# Reading a nanobody interface on a clostridial DNA helicase

The surface this nanobody covers is mostly helical, with a short strand alongside. It mixes hydrophobic side chains with charged and polar ones, and belongs to a DNA helicase from Clostridia, possibly a single domain of that protein.

Target sequence: MPKILRTDKFVEEFLHLDSKEKKQVIKTLQLLESNPRHPSLQVHRIKGTALWEAYANKDIRVIYEQTGDTLLLLVCGHHDLLKRY

Starting nanobody: EVQLVESGGGLVEAGGSLRLSCVASGLIASVFAMAWFRQVPGQEREFVSHIVPNLGRTYYADSVKGRFTISRDNAKNAMYLQMNELKPDDTAVYYCAASHGGDGDSEPPIEPDFWGQGTQVTVSS

The predicted pose of the binder on its target:
């Protein structure tokens, strides 16, 4: 299982999500921790960066860095708001 | 999925101190709140203190404010409760609790999703 670390910004963004969105991110984090290659995550590298993006759903993303077997969760939220990544 | 193991309970004289520890393991990446509750036999569990792990936001029940301090060690996935100026009324089983976080209502914390087995604290006078 990968080691998962969370930034303060990731936690702040999570706490601002509504209840339904929080549940979807929770499921995404459980998958990332148990099976980070699970197809439903639709993980891909953000072009031109060392960052990865996983899908919580059609609209909600989790963005992270990977170093070895450690995932650092940077932000989560609606993908339109995350276009700065 | 999430396991919580408390330690540090025991017998202490009134006015003394104890430090409780709780270590979390399993699928903890989705845990956004941790708390201490306590229970006297025959009564419902009582909220004691709550922390949002990364942000360090803390909350305390009025009965313990100024005497108890909640803290955590992010590297160890551990939470602590430093209990000072203990009183006989603090005698209880202390439970570590964890939640996926919640609706953002900070006082009191959301209802826990996971519980430890508890550790006995007995304060003698």
């Amino acid at each position: 299982m990968p080691k998962i670390l969370r930034t303060d910004k990731f936690v702040e963004e999570f706490l601002h999500l509504d209840s339904k969105e929080k549940k979807q991110v929770i499921k995404t984090l459980q998958l990332l921790e148990s099976n980070p290659r699970h197809p439903s995550l639709q993980v891909h590298r953000i072009k031109g960066t060392a960052l990865w993006e996983a899908y919580a759903n059609k609209d909600i993303r989790v963005i992270y860095e990977q170093t070895g077997d450690t995932l650092l969760l940077l932000v989560c939220g609606h993908h339109d708001l995350l276009k700065r990544y | 999925e999430v396991q919580l193991v408390e330690s540090g309970g025991g017998l202490v004289e009134a006015g003394g101190s104890l430090r409780l520890s709780c270590v979390a393991s399993g699928l903890i990446a989705s845990v956004f709140a941790m708390a201490w509750f306590r229970q006297v036999p025959g009564q419902e569990r009582e909220f004691v203190s709550h922390i949002v792990p990364n942000l360090g936001r803390t909350y305390y029940a009025d009965s313990v404010k100024g005497r108890f301090t909640i803290s955590r060690d992010n590297a160890k996935n551990a939470m602590y409760l430093q209990m000072n100026e203990l009183k006989p009324d603090d005698t209880a089983v202390y439970y570590c609790a964890a939640s996926h976080g919640g609706d953002g209502d900070s006082e009191p914390p959301i209802e826990p999703d996971f519980w430890g087995q508890g550790t006995q604290v007995t304060v003698s006078s």

Residues are numbered sequentially along each chain, without an antibody numbering scheme. All structures and binding outcomes here are computed, and none has been measured. Each mutant is made from the best design so far, called the reference, and compared with it.

## Ile28Thr

In the binder's CDR1, Ile28 makes a backbone hydrogen bond to the target's Glu33. After Ile28Thr, does the binder hold on more or less avidly?

Less avidly, the prediction says. The bond disappears and neighbouring Leu27 also leaves Glu33, although binder Val52 gains contact with the target's Leu15. The side chain may help position this stretch of backbone.

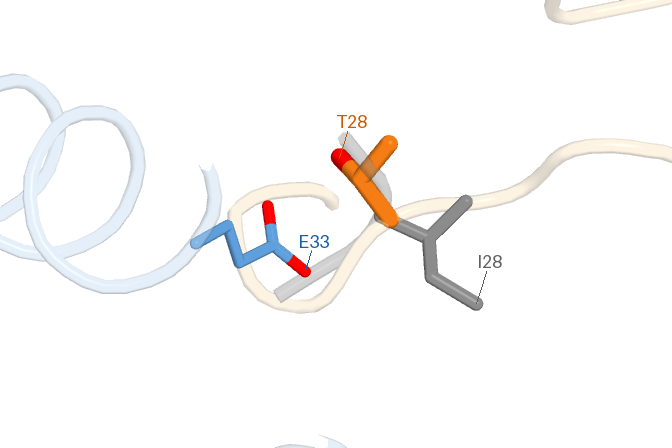
Ile28Thr beside Glu33, with the old side chain gray, the new one orange and target residues blue. Dashes in these pictures mark polar contacts in a single prediction; the text counts only contacts that most of the models share.

## Phe32Tyr

Phe32, also in CDR1, nestles among the target's Arg6, Phe10, Val11, Phe14 and Leu29. Would Phe32Tyr improve our hit?

No, it is a large predicted setback, with no reliable bound structure. This largely hydrophobic pocket probably has neither room nor a partner for a hydroxyl group.

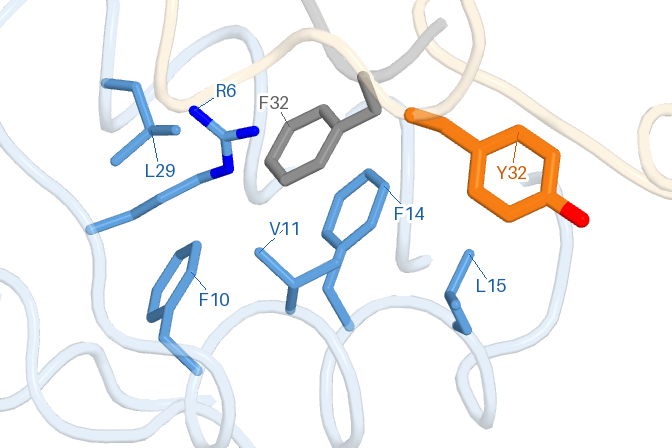
Phe32Tyr with target Arg6, Phe10, Val11, Phe14, Leu15 and Leu29.

## Val31Ile and Gly101Phe

Val31 hydrogen-bonds through its backbone to the target's Arg6, while Gly101 in CDR3 has no lasting contact. Are Val31Ile and Gly101Phe likely to reinforce the interaction?

Yes, the model favors the pair, and this mutant becomes the reference. Ile31 keeps the backbone bond, and Phe101 rests against the target's Phe14 and Leu15. Covering that hydrophobic patch is a plausible gain, but neither mutation is tested alone.

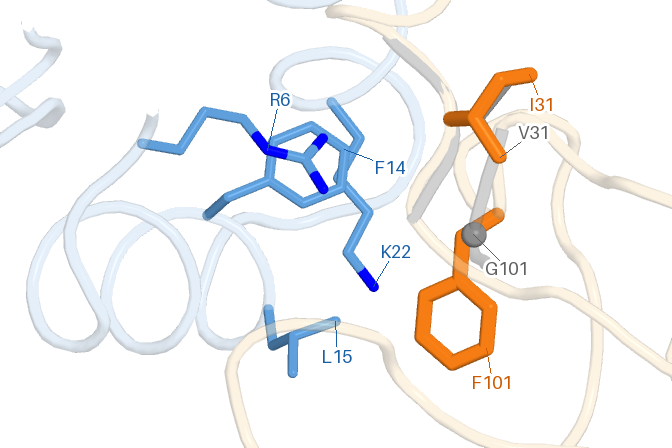
Val31Ile and Gly101Phe with target Arg6, Phe14, Leu15 and Lys22.

## His100Trp

His100 in CDR3 leans against the target's Ile26. Does His100Trp make binding tighter or looser?

Much looser, by prediction. No convincing complex emerges, so any reason is a guess, but tryptophan may be too bulky here.

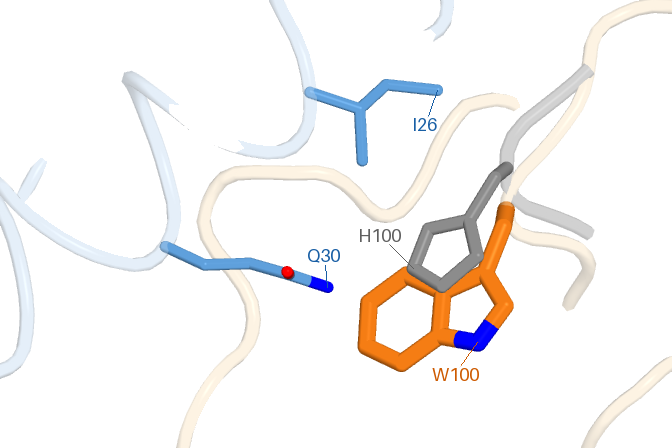
His100Trp near target Ile26 and Gln30.

## Asp103Asn

Asp103 in CDR3 only grazes the target's Ser19 and Lys23. Would the Asp103Asn mutant be a step up?

Yes, it is a predicted improvement and the new reference. Asn103 is just as peripheral, but its neighbours gain backbone hydrogen bonds, Gly102 to the target's Ser19 and Gly104 to its Lys22. Removing the charge may let the loop settle differently.

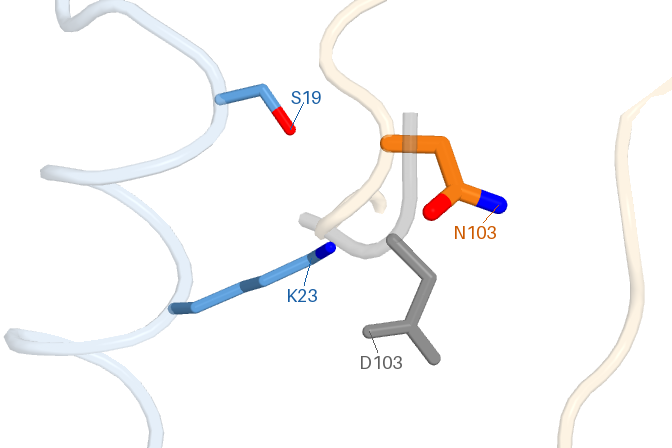
Asp103Asn near target Ser19 and Lys23.

## Ala33Val

Ala33 in CDR1 makes no consistent contact with the target. Is Ala33Val likely to strengthen the interaction?

No, it is expected to weaken it. Val33 also stays clear of the target. Binder Phe101 gains contact with the target's Lys22, but Gly102 and Gly104 lose their backbone bonds, suggesting that the added bulk nudges CDR3.

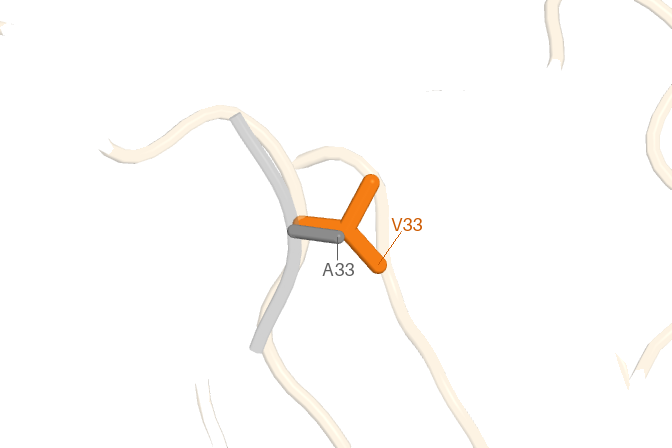
Ala33Val, with no target residue close enough to draw.

## His100Tyr

His100 still lies against the target's Ile26. After His100Tyr, is binding more or less avid?

Less avid, according to the model. Tyr100 keeps the Ile26 contact and adds a hydrogen bond to the target's Gln30. However, binder Gly102 loses its bond to Ser19, and binder Ala29 its side-chain contact with Glu33. Fitting the longer side chain seems to cost more than it earns.

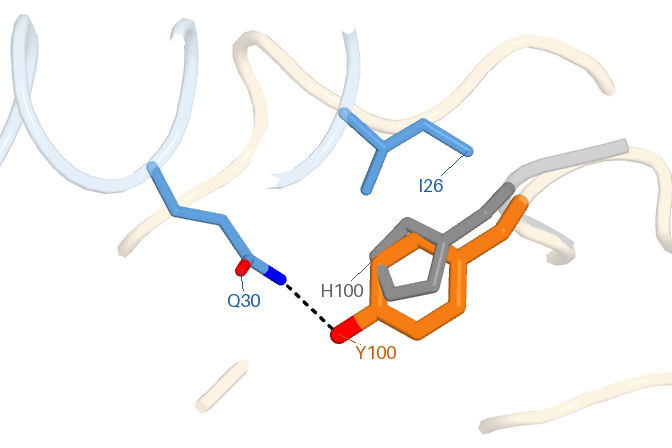
His100Tyr with target Ile26 and Gln30.

## Ala29Lys

Ala29 in CDR1 touches the target's Ile4 and Glu33, and its backbone bonds to Arg6 and Glu33. Would Ala29Lys give us a better hit?

No, the computed setback is severe, and the binder cannot be placed with confidence. Lysine could in principle pair with Glu33, but this snug position probably cannot hold it.

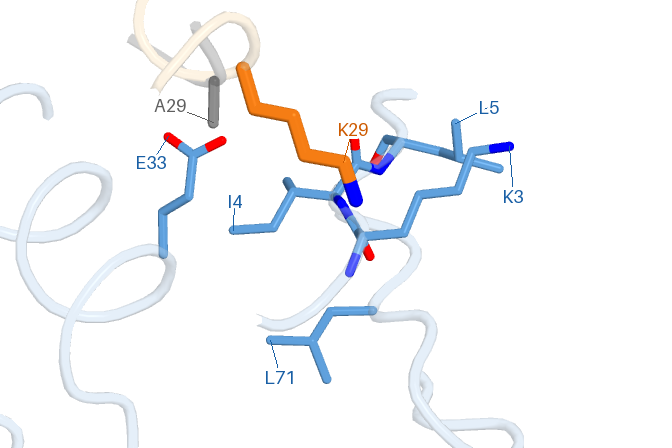
Ala29Lys laid onto the earlier design's pose, with target Lys3, Ile4, Leu5, Glu33 and Leu71.

## Leu55Phe and Asn103Pro

Leu55 in CDR2 covers the target's Asp8, Val11 and Glu12, while Asn103 brushes its Ser19 and Lys23. Are Leu55Phe and Asn103Pro likely to reinforce binding?

No, they are predicted to undermine it badly. Phe55 retains only Glu12, and Pro103 has no steady contact. Binder Asn54 loses a hydrogen bond to Arg6, and Gly102 its bond to Ser19. Both loops seem disturbed, so the blame cannot be divided.

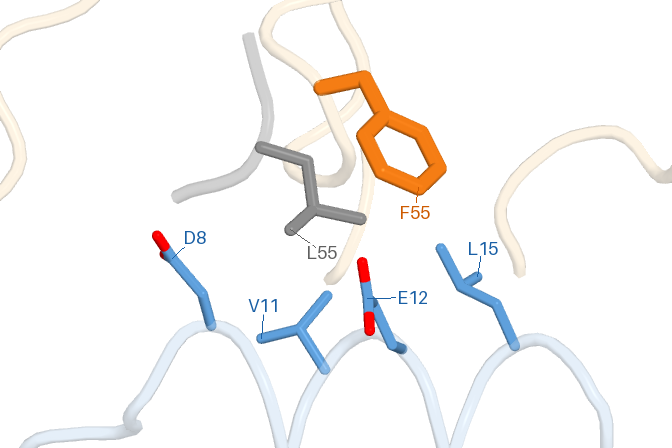
Leu55Phe with target Asp8, Val11, Glu12 and Leu15.

## Ile28His and His100Leu

Ile28 supplies a backbone bond to the target's Glu33, and His100 meets its Ile26. With Ile28His and His100Leu, does the binder grip more or less firmly?

Far less firmly, the calculation suggests. There is no trustworthy complex to inspect, and either mutation could be responsible.

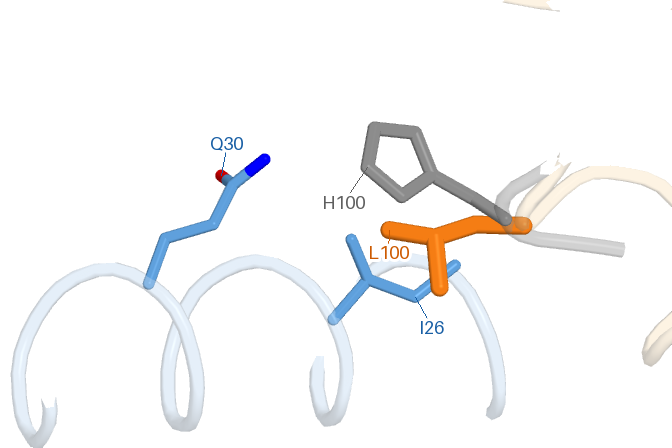
His100Leu laid onto the earlier design's pose, near target Ile26 and Gln30.

## Arg57Trp

Arg57 in CDR2 forms a salt bridge with the target's Glu12 in the starting design, but in the reference it only skims Glu12 and Leu15. Would Arg57Trp be an upgrade?

No, it is a major predicted setback. Trp57 merely grazes Leu15, while CDR1 contacts reshuffle and binder Ile28 loses its bond to Glu33. Even a loosely held positive charge may help beside Glu12, or the large ring may shift the binder.

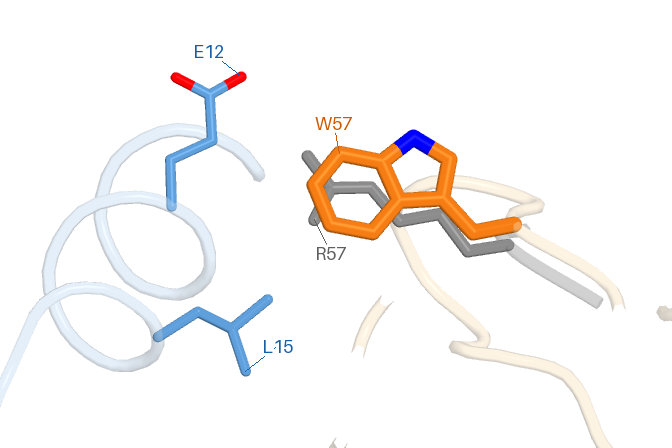
Arg57Trp near target Glu12 and Leu15.

## Phe32Tyr and Pro53Glu

Phe32 fills its pocket, and Pro53 in CDR2 lightly touches the target's Arg6 and Val11. Should Phe32Tyr with Pro53Glu strengthen the interaction?

No, it is expected to be much weaker, with no dependable pose. Phe32Tyr does the same on its own in the starting design, so we learn little about Pro53Glu.

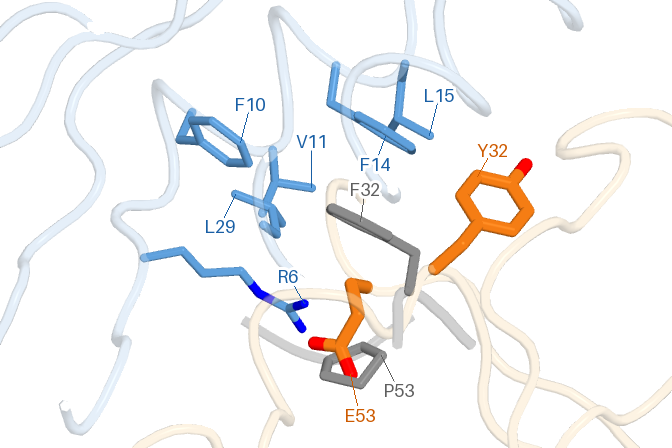
Phe32Tyr and Pro53Glu with target Arg6, Phe10, Val11, Phe14, Leu15 and Leu29.

## His100Tyr and Asn103Asp

His100 contacts the target's Ile26, and Asn103 sits loosely by its Ser19 and Lys23. After His100Tyr and Asn103Asp, is binding more or less avid?

Much less avid, as modelled. Tyr100 again bonds to Gln30, while Asp103 makes no steady contact. Binder Phe101 trades the target's Leu15 for Lys22, Lys23 and Ile26, and Gly102 loses its bond. Earlier comparisons disfavor each mutation separately, so both probably contribute.

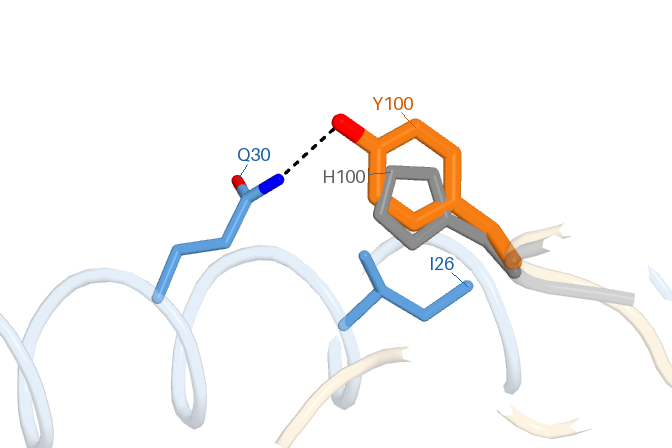
His100Tyr with target Ile26 and Gln30.

## Phe32Ile

Phe32 reaches the target's Arg6, Phe10, Val11, Phe14 and Leu29. Would Phe32Ile improve on the reference?

No, predicted binding falls sharply and no credible pose is found. Since tyrosine also fares poorly, the pocket seems to need phenylalanine's flat shape as well as its nonpolar character.

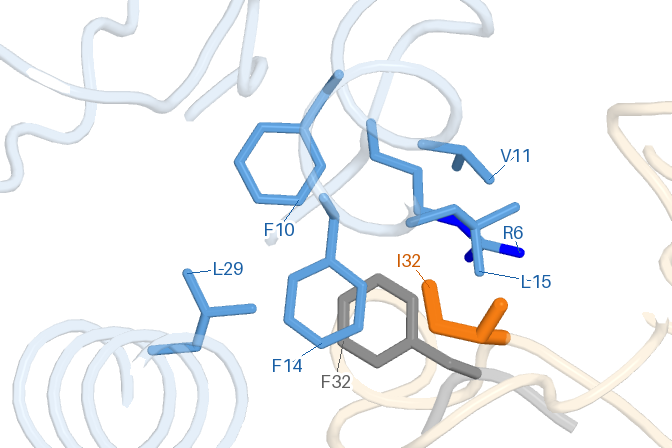
Phe32Ile with target Arg6, Phe10, Val11, Phe14, Leu15 and Leu29.

## Val52Ile

Val52 in CDR2 is just within reach of the target's Val11 and Leu15. Is Val52Ile likely to reinforce the interaction?

Yes, it is predicted to, and this mutant becomes the reference. Ile52 touches the same residues just as lightly, so the contacts do not explain the gain. The extra carbon might fill a small gap.

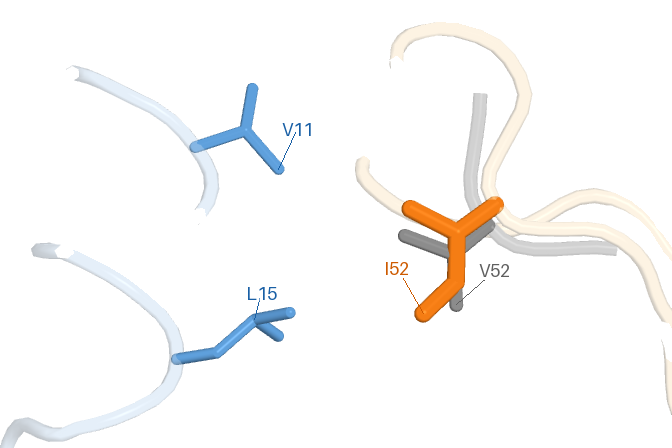
Val52Ile near target Val11 and Leu15.

## Ile28Thr and Gly102Ile

Both binder positions make backbone bonds, Ile28 to the target's Glu33 and Gly102 to its Ser19. Do Ile28Thr and Gly102Ile tighten or loosen binding?

They loosen it, in the model. Ile102 bonds through its backbone to Ser19 and Lys22 and lies against Ser19, Lys23 and Ile26. But Thr28 again loses the Glu33 bond, and binder Leu27, Ser30 and Asn54 shed contacts. Ile28Thr may be masking a useful change, though Gly102Ile is never tested alone.

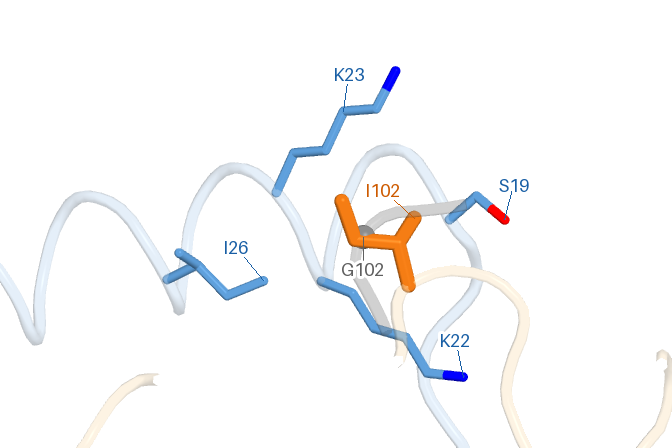
Gly102Ile with target Ser19, Lys22, Lys23 and Ile26.

## Asn103Asp

Asn103 now only brushes the target's Ser19. Would swapping in Asn103Asp improve our hit?

No, it is a large computed setback. Asp103 grazes the target's Leu15 instead, while binder Phe101 leaves that residue and Ser30 and Asn54 lose contacts too. Despite the target's nearby lysines, a negative charge here seems to unsettle the fit.

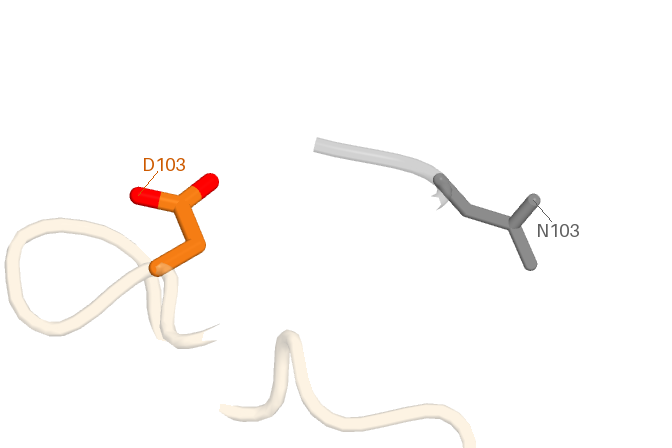
Asn103Asp, with the old binder laid onto the new pose and no target residue close enough to draw.

## His100Tyr with Ile52 in place

His100 continues to rest on the target's Ile26. Is His100Tyr likely to reinforce binding in this reference?

No, it is predicted to undermine it severely. The bond to the target's Gln30 returns, but binder Gly102 and Gly104 lose their backbone bonds and Ser30 parts from the target's Leu29. Once more, tyrosine appears to pull CDR3 out of position.

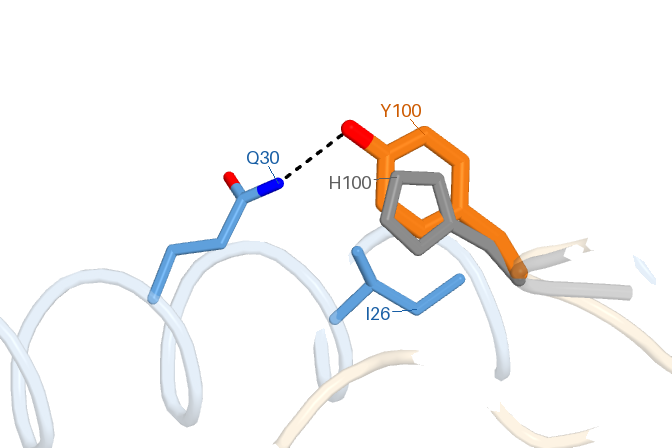
His100Tyr beside target Ile26 and Gln30.

## What this target wants

The best design carries Val31Ile, Val52Ile, Gly101Phe and Asp103Asn. It has a confidently modelled interface and is predicted to bind far better than the starting nanobody.

Final sequence: EVQLVESGGGLVEAGGSLRLSCVASGLIASIFAMAWFRQVPGQEREFVSHIIPNLGRTYYADSVKGRFTISRDNAKNAMYLQMNELKPDDTAVYYCAASHFGNGDSEPPIEPDFWGQGTQVTVSS

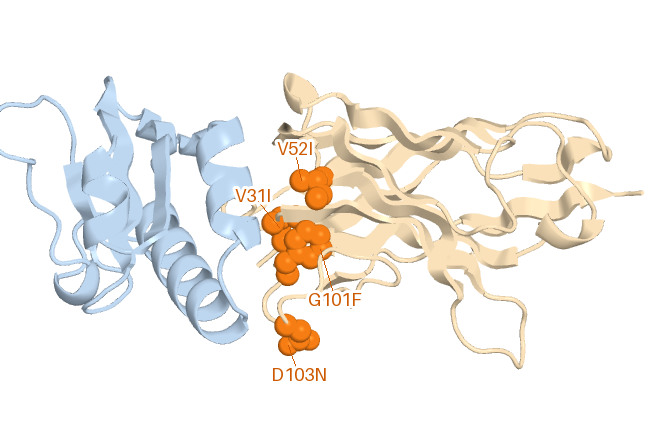
The final complex, with the target pale blue, the binder pale orange and side chains that differ from the start as orange spheres.

In CDR1, the predictions favor Phe32 in the pocket lined by the target's Phe10, Val11, Phe14 and Leu29. They also favor a small Ala29 and isoleucine at 28, with the binder's backbone bonded to the target's Arg6 and Glu33.

In CDR2, the favored design has Asn54 bonded to the target's Arg6, Leu55 across Asp8, Val11 and Glu12, hydrophobic Ile52 and charged Arg57. In CDR3, it has compact His100 on the target's Ile26, Phe101 (introduced with Ile31) on Leu15, and neutral Asn103, with Gly102 and Gly104 bonded to Ser19 and Lys22.

The predictions argue against tyrosine or isoleucine at binder position 32, larger side chains at 29, 33 and 100, threonine at 28, tryptophan at 57 and aspartate at 103. Above all, they disfavor gaining a new contact at the expense of the backbone hydrogen bonds already in place.